# Exploring a minibinder for an ArnR1-like winged helix-turn-helix protein

The target is an ArnR1-like winged helix-turn-helix domain-containing protein from Candidatus Lokiarchaeota archaeon.

Target sequence: MSNNSGTNFFKLFRRRGFSETLEILAECPNFELQQSLFFKRLTNSNSYPNIFFRVKSDLLKHNLIAYKLDKENNKVIYLTEKGVKIWNRINEIEKLL

Starting minibinder: SAAAARRRFVKKLKRESRDLLRSLGATKLASQLPDDDGDDPEDQAELVTWVMSEAVEDARRRGDERSARLFAAHLRRLRRRLADSQ

Every structure and outcome here comes from a prediction model, and none from a binding measurement.

## Step 1: Q32T

What happens when Gln32, in the binder's second helix, becomes a shorter threonine?

Result: The prediction comes out about level, so the starting design remains the baseline. Gln32 only grazes the target's Thr43, Ser47, Tyr48 and Pro49. Threonine settles against Tyr48, but binder Trp50 loses its packing on Thr43, which may cancel the gain.

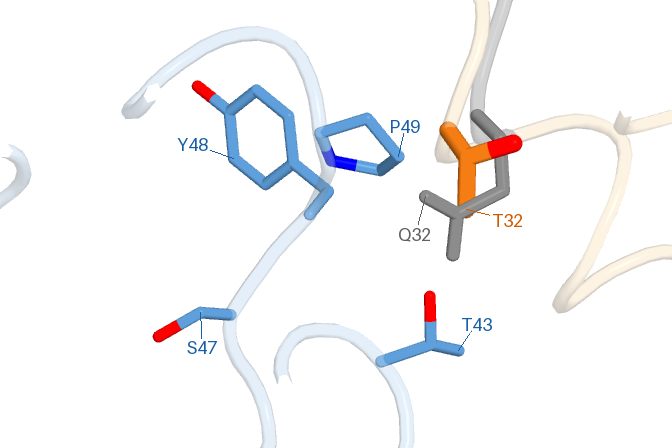
Q32T near target Thr43, Ser47, Tyr48 and Pro49, with the old side chain gray, the new one orange and target residues blue. In every panel, a dashed line is a polar contact in that particular model; the text counts only contacts that most of the models share.

## Step 2: Q32F

How does an aromatic ring fare at the same position?

Result: Q32F comes out ahead in the prediction and becomes the baseline. Phenylalanine packs against target Thr43 and Tyr48, which glutamine merely brushes. Its broad, nonpolar face probably covers this patch better.

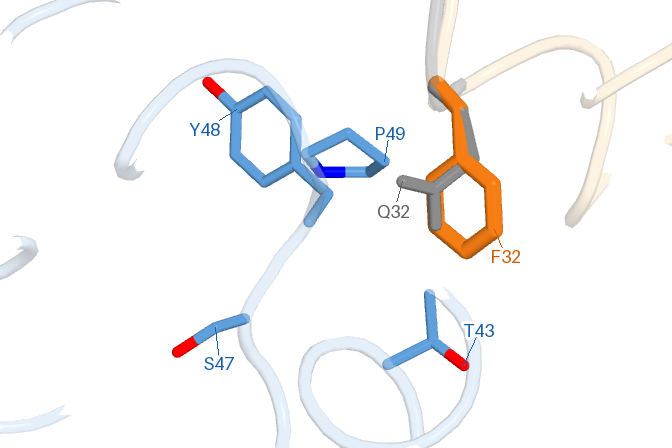
Q32F beside target Thr43, Ser47, Tyr48 and Pro49.

## Step 3: D39Y

Binder Asp39 sits in a loop. What follows from exchanging its charge for a tyrosine ring?

Result: The prediction puts D39Y ahead, and it joins the baseline. The salt bridges from binder Asp39 and Asp36 to target Arg54 both disappear, while tyrosine packs on the target's Asn50, Phe53 and Arg54. Exposed salt bridges compete with water, so the wider packing may be worth more.

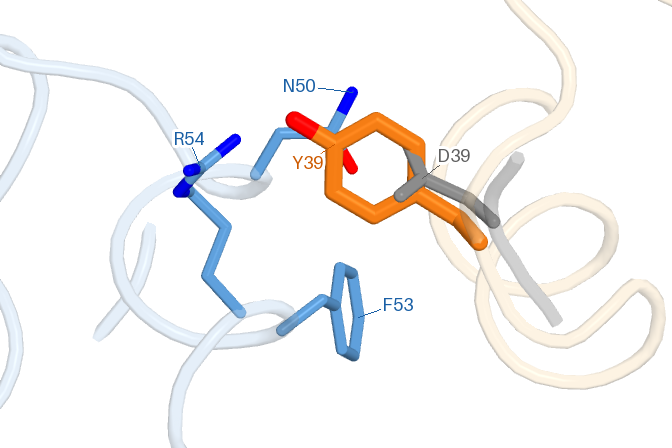
D39Y with target Asn50, Phe53 and Arg54.

## Step 4: W50F

Can phenylalanine stand in for Trp50 in the binder's third helix?

Result: This replacement comes out far behind in the prediction. Tryptophan hydrogen-bonds to the backbone of target Ser36 and packs on Ser36, Phe39, Lys40, Thr43 and Pro49. Phenylalanine, smaller and lacking the ring NH, loses Ser36 entirely but keeps the rest. A new salt bridge from binder Glu57 to Lys40 apparently cannot compensate.

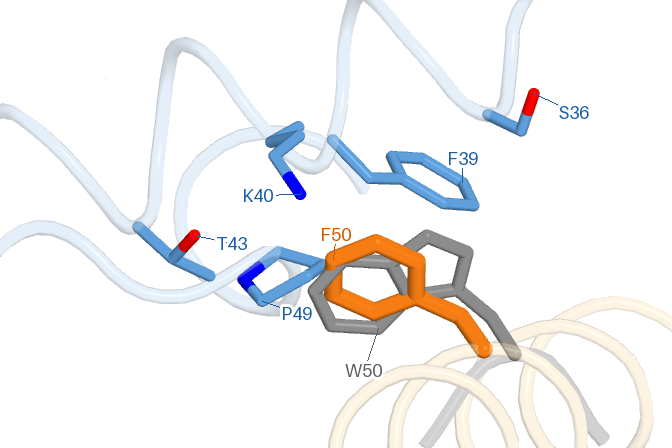
W50F among target Ser36, Phe39, Lys40, Thr43 and Pro49.

## Step 5: P34L

What does leucine do in place of Pro34, in a binder loop?

Result: The two designs come out roughly even in the prediction, and the baseline stands. Proline lies just within reach of target Asn50, and leucine makes no lasting contact, so there seems little to lose here.

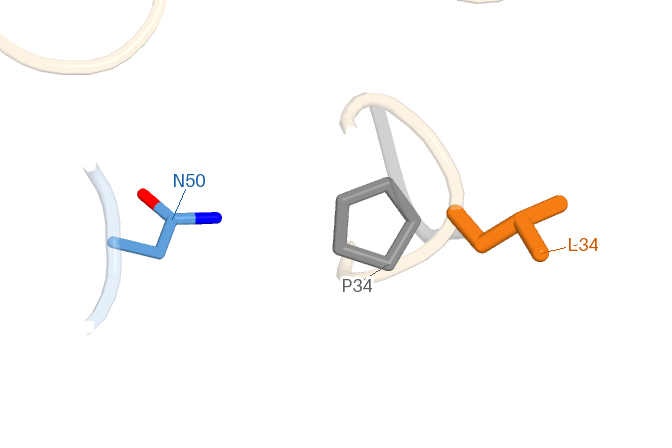
P34L near target Asn50.

## Step 6: E46K

What if the charge of Glu46, in the binder's third helix, is reversed?

Result: E46K lands far behind in the prediction. Glutamate hydrogen-bonds to target Gln35 and forms a salt bridge with Lys75. With lysine, the model cannot place the binder reliably. Repulsion from the target's nearby Lys75 and Lys56 is a plausible cause.

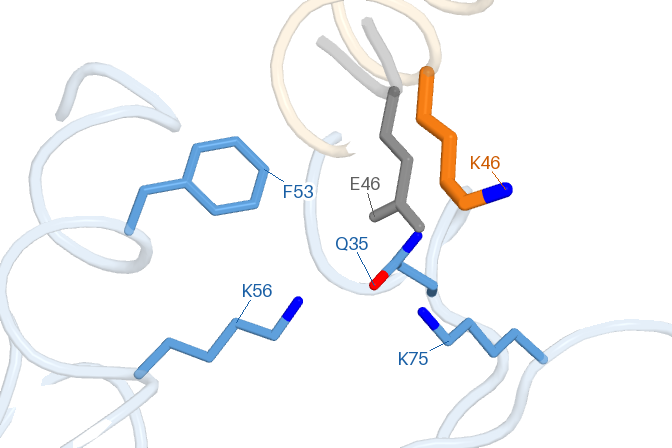
E46K with target Gln35, Phe53, Lys56 and Lys75.

## Step 7: P34Q

Does a polar glutamine change anything at the binder's loop position 34?

Result: The prediction is essentially a tie, and proline stays. Like leucine, glutamine gives up the faint touch on target Asn50 and finds no steady partner. This position appears peripheral to the interface.

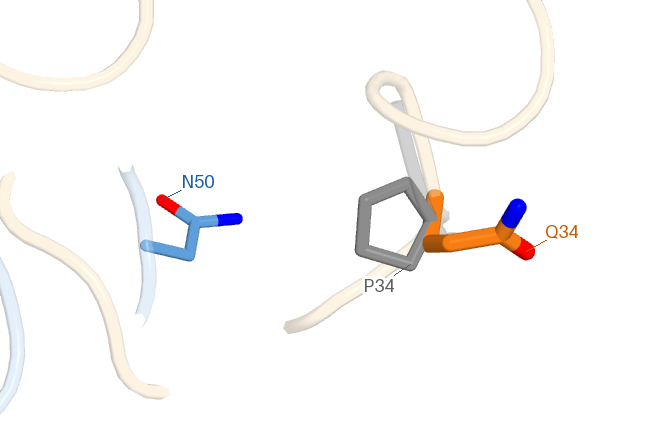
P34Q near target Asn50.

## Step 8: R6I

How does the design respond when Arg6, in the binder's first helix, becomes isoleucine?

Result: It comes out far behind in the prediction. Neither side chain holds a contact with the target. Elsewhere, binder Asp36 regains its salt bridge to target Arg54, and binder Gln44 loses its hydrogen bond to Asn50. The contacts do not explain so large a drop, though an effect on the binder's own fold is possible.

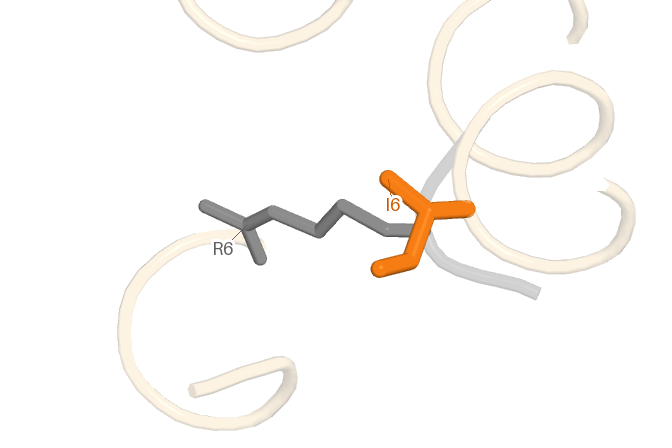
R6I, with no target residue close enough to be drawn.

## Step 9: D43Y

What does tyrosine bring in place of Asp43, in the binder's third helix?

Result: The prediction leaves D43Y far behind. Aspartate rests against target Phe53 and pairs with Lys56, whereas the tyrosine variant has no dependable docked position. The site may need the negative charge, a small side chain, or both.

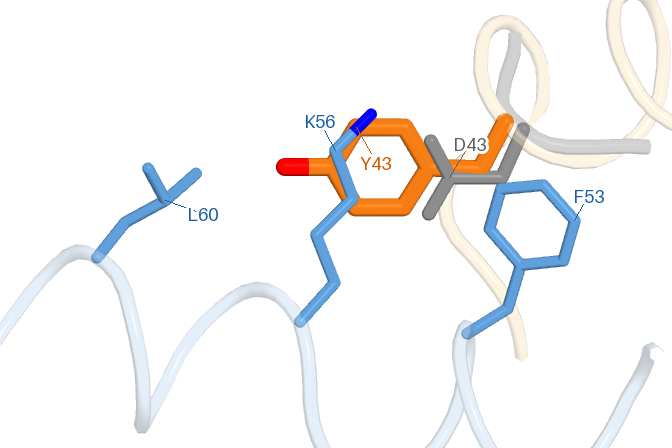
D43Y with target Phe53, Lys56 and Leu60.

## Step 10: W50L

Is a nonpolar but nonaromatic leucine enough at binder position 50?

Result: Leucine comes out far behind in the prediction. The model is unsure where this binder sits, so no new contacts can be trusted. Leucine offers neither tryptophan's broad face nor its hydrogen bond to target Ser36, suggesting that hydrophobicity alone is insufficient.

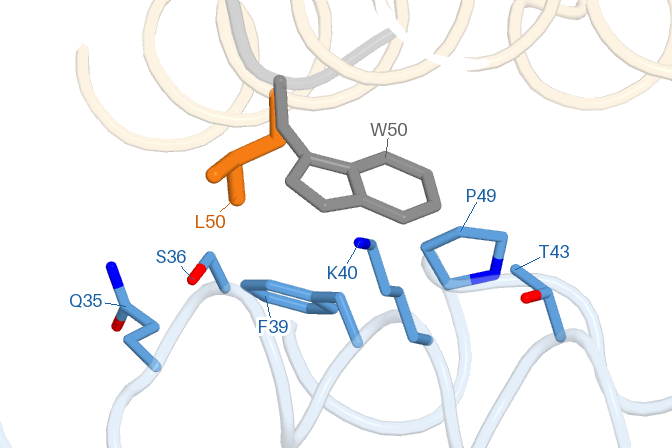
W50L among target Gln35, Ser36, Phe39, Lys40, Thr43 and Pro49.

## Step 11: W50S

What about serine, which is small but can donate a hydrogen bond, at the same position?

Result: W50S also falls far behind in the prediction. No convincing arrangement of the complex emerges. Serine is probably too short to reach the backbone of target Ser36 or cover the surrounding surface. Together, the replacements at this position point to a need for tryptophan's size and ring NH.

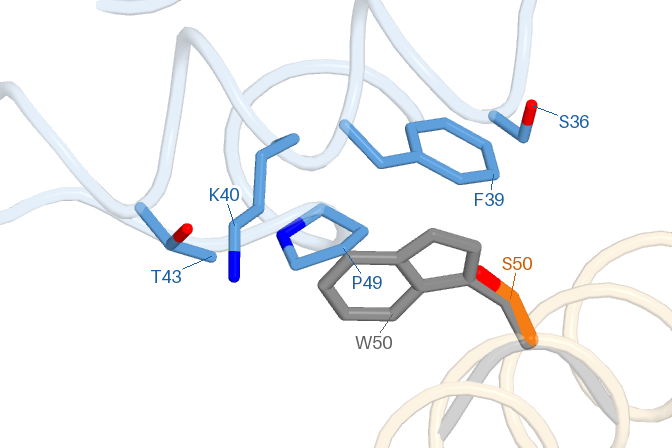
W50S laid onto the earlier design's pose, with target Ser36, Phe39, Lys40, Thr43 and Pro49.

## Step 12: Y39W

How does a larger ring compare with Tyr39 in the binder's loop?

Result: Tryptophan comes out far behind in the prediction. Tyrosine packs on target Asn50, Phe53 and Arg54, but tryptophan keeps only Phe53, and binder Gln44 loses its hydrogen bond to Asn50. The shape of the ring seems to matter more than its area.

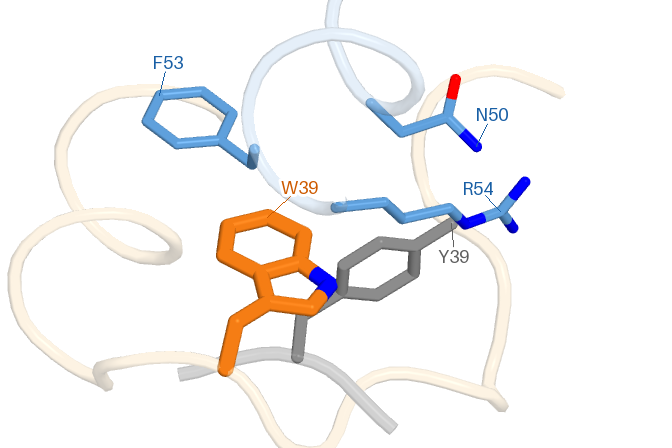
Y39W with target Asn50, Phe53 and Arg54.

## Step 13: E54L

What happens when Glu54, in the binder's third helix, becomes leucine?

Result: In the prediction, E54L ends up far behind. Glutamate forms a salt bridge with target Lys40, which leucine hardly reaches. Binder Arg61 no longer sits near that like-charged lysine, but any relief seems too small to offset the lost charge pair.

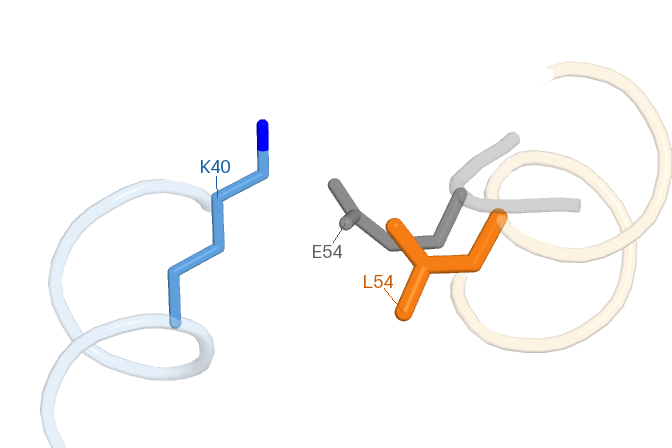
E54L beside target Lys40.

## Step 14: L47N

How does a polar asparagine serve in place of Leu47, in the binder's third helix?

Result: L47N comes out behind in the prediction. Asparagine keeps leucine's packing on target Pro49, adds Phe53 and hydrogen-bonds to Asn50. Binder Asp37 and Tyr39 also bond to Asn50, and Asp37 pairs with target Arg54, while binder Gln44 loses its bond to Asn50. Added contacts need not help: burying a polar group may cost more than they return.

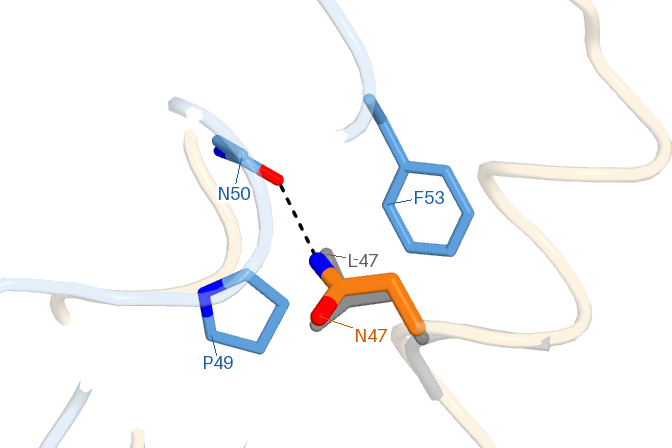
L47N with target Pro49, Asn50 and Phe53.

## Step 15: Q44M

Can methionine, similar in length, take over from Gln44 in the binder's third helix?

Result: The prediction places methionine far behind. Glutamine's hydrogen bond to target Asn50 vanishes, and methionine finds no stable contact. Binder Tyr39 now bonds to Asn50 and binder Leu47 packs on Phe53, yet neither appears to replace the glutamine's amide.

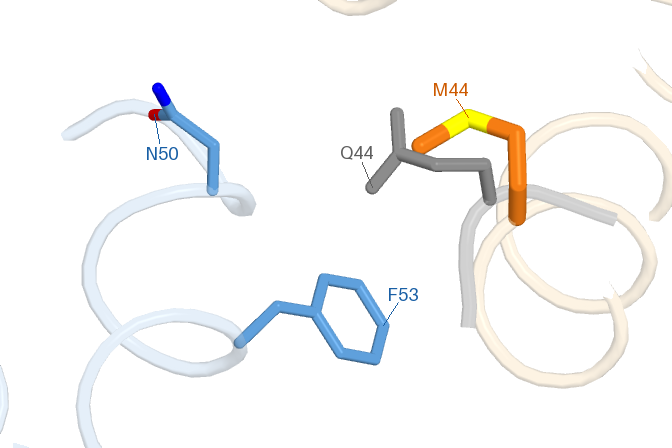
Q44M near target Asn50 and Phe53.

## Step 16: E46W

What does a large, neutral tryptophan do in place of binder Glu46?

Result: E46W comes out ahead in the prediction and becomes the baseline. The hydrogen bond to target Gln35 and the salt bridge to Lys75 give way to packing on Gln35, Ser36, Phe39 and Phe53. Binder Leu47 also gains Phe53, while binder Trp50 lets go of Thr43 and Pro49. Covering the target's aromatic rings probably outweighs these losses. The negative charge thus looks dispensable, and lysine's setback may reflect its positive charge.

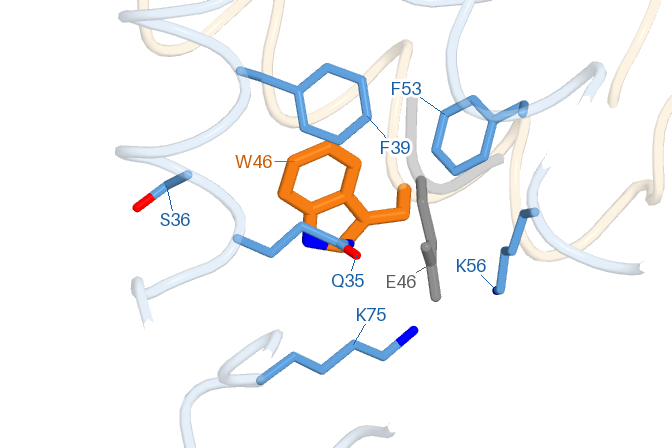
E46W among target Gln35, Ser36, Phe39, Phe53, Lys56 and Lys75.

## Step 17: F32I

Can isoleucine do the work of Phe32 in the binder's second helix?

Result: F32I comes out far behind in the prediction. In this baseline, phenylalanine packs on target Thr43, Tyr48 and Pro49, while isoleucine retains only Pro49. Like threonine, it is short and branched, and probably cannot span the patch as the ring does.

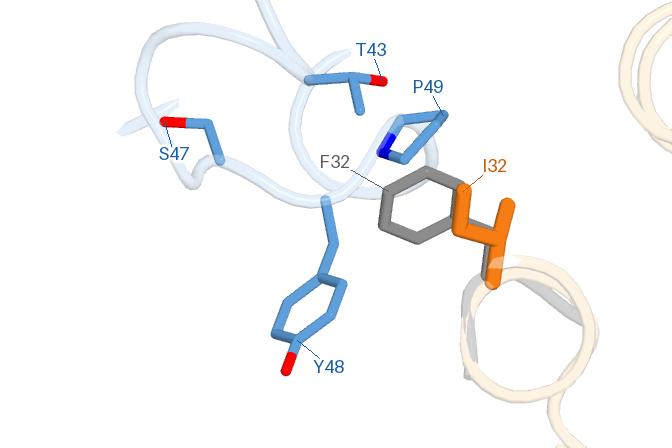
F32I beside target Thr43, Ser47, Tyr48 and Pro49.

## The final design

The best design carries Q32F+D39Y+E46W. It comes out far ahead of the start in the prediction, with a confidently modelled interface.

Final sequence: SAAAARRRFVKKLKRESRDLLRSLGATKLASFLPDDDGYDPEDQAWLVTWVMSEAVEDARRRGDERSARLFAAHLRRLRRRLADSQ

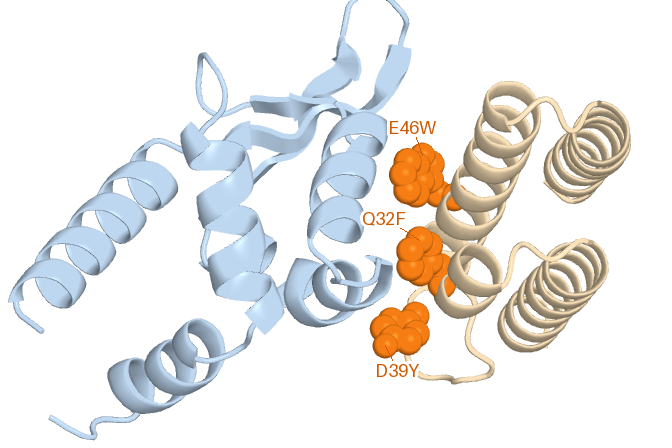
The final complex, with the target pale blue, the binder pale orange and the side chains that differ from the start as orange spheres.

## What this target wants from a binder

The predictions favor aromatic side chains matched to each site. Binder Phe32 covers target Thr43, Tyr48 and Pro49, and binder Tyr39 lies against Asn50, Phe53 and Arg54. Binder Trp46 packs on target Gln35, Ser36, Phe39 and Phe53. Binder Trp50 packs on Ser36, Phe39 and Lys40 while hydrogen-bonding to the Ser36 backbone.

Around these rings, the predictions favor acidic binder residues facing target lysines, Asp43 with Lys56 and Glu54 with Lys40. They also favor the amide of binder Gln44 for target Asn50, and a nonpolar binder Leu47 against target Pro49 and Phe53.

On the binder, they argue against smaller side chains at 32 or 50, tryptophan at 39, tyrosine at 43, lysine at 46, asparagine at 47 and nonpolar replacements at 44 or 54. Position 34 tolerates both replacements tried, but Arg6 is best kept even though it has no steady contact with the target.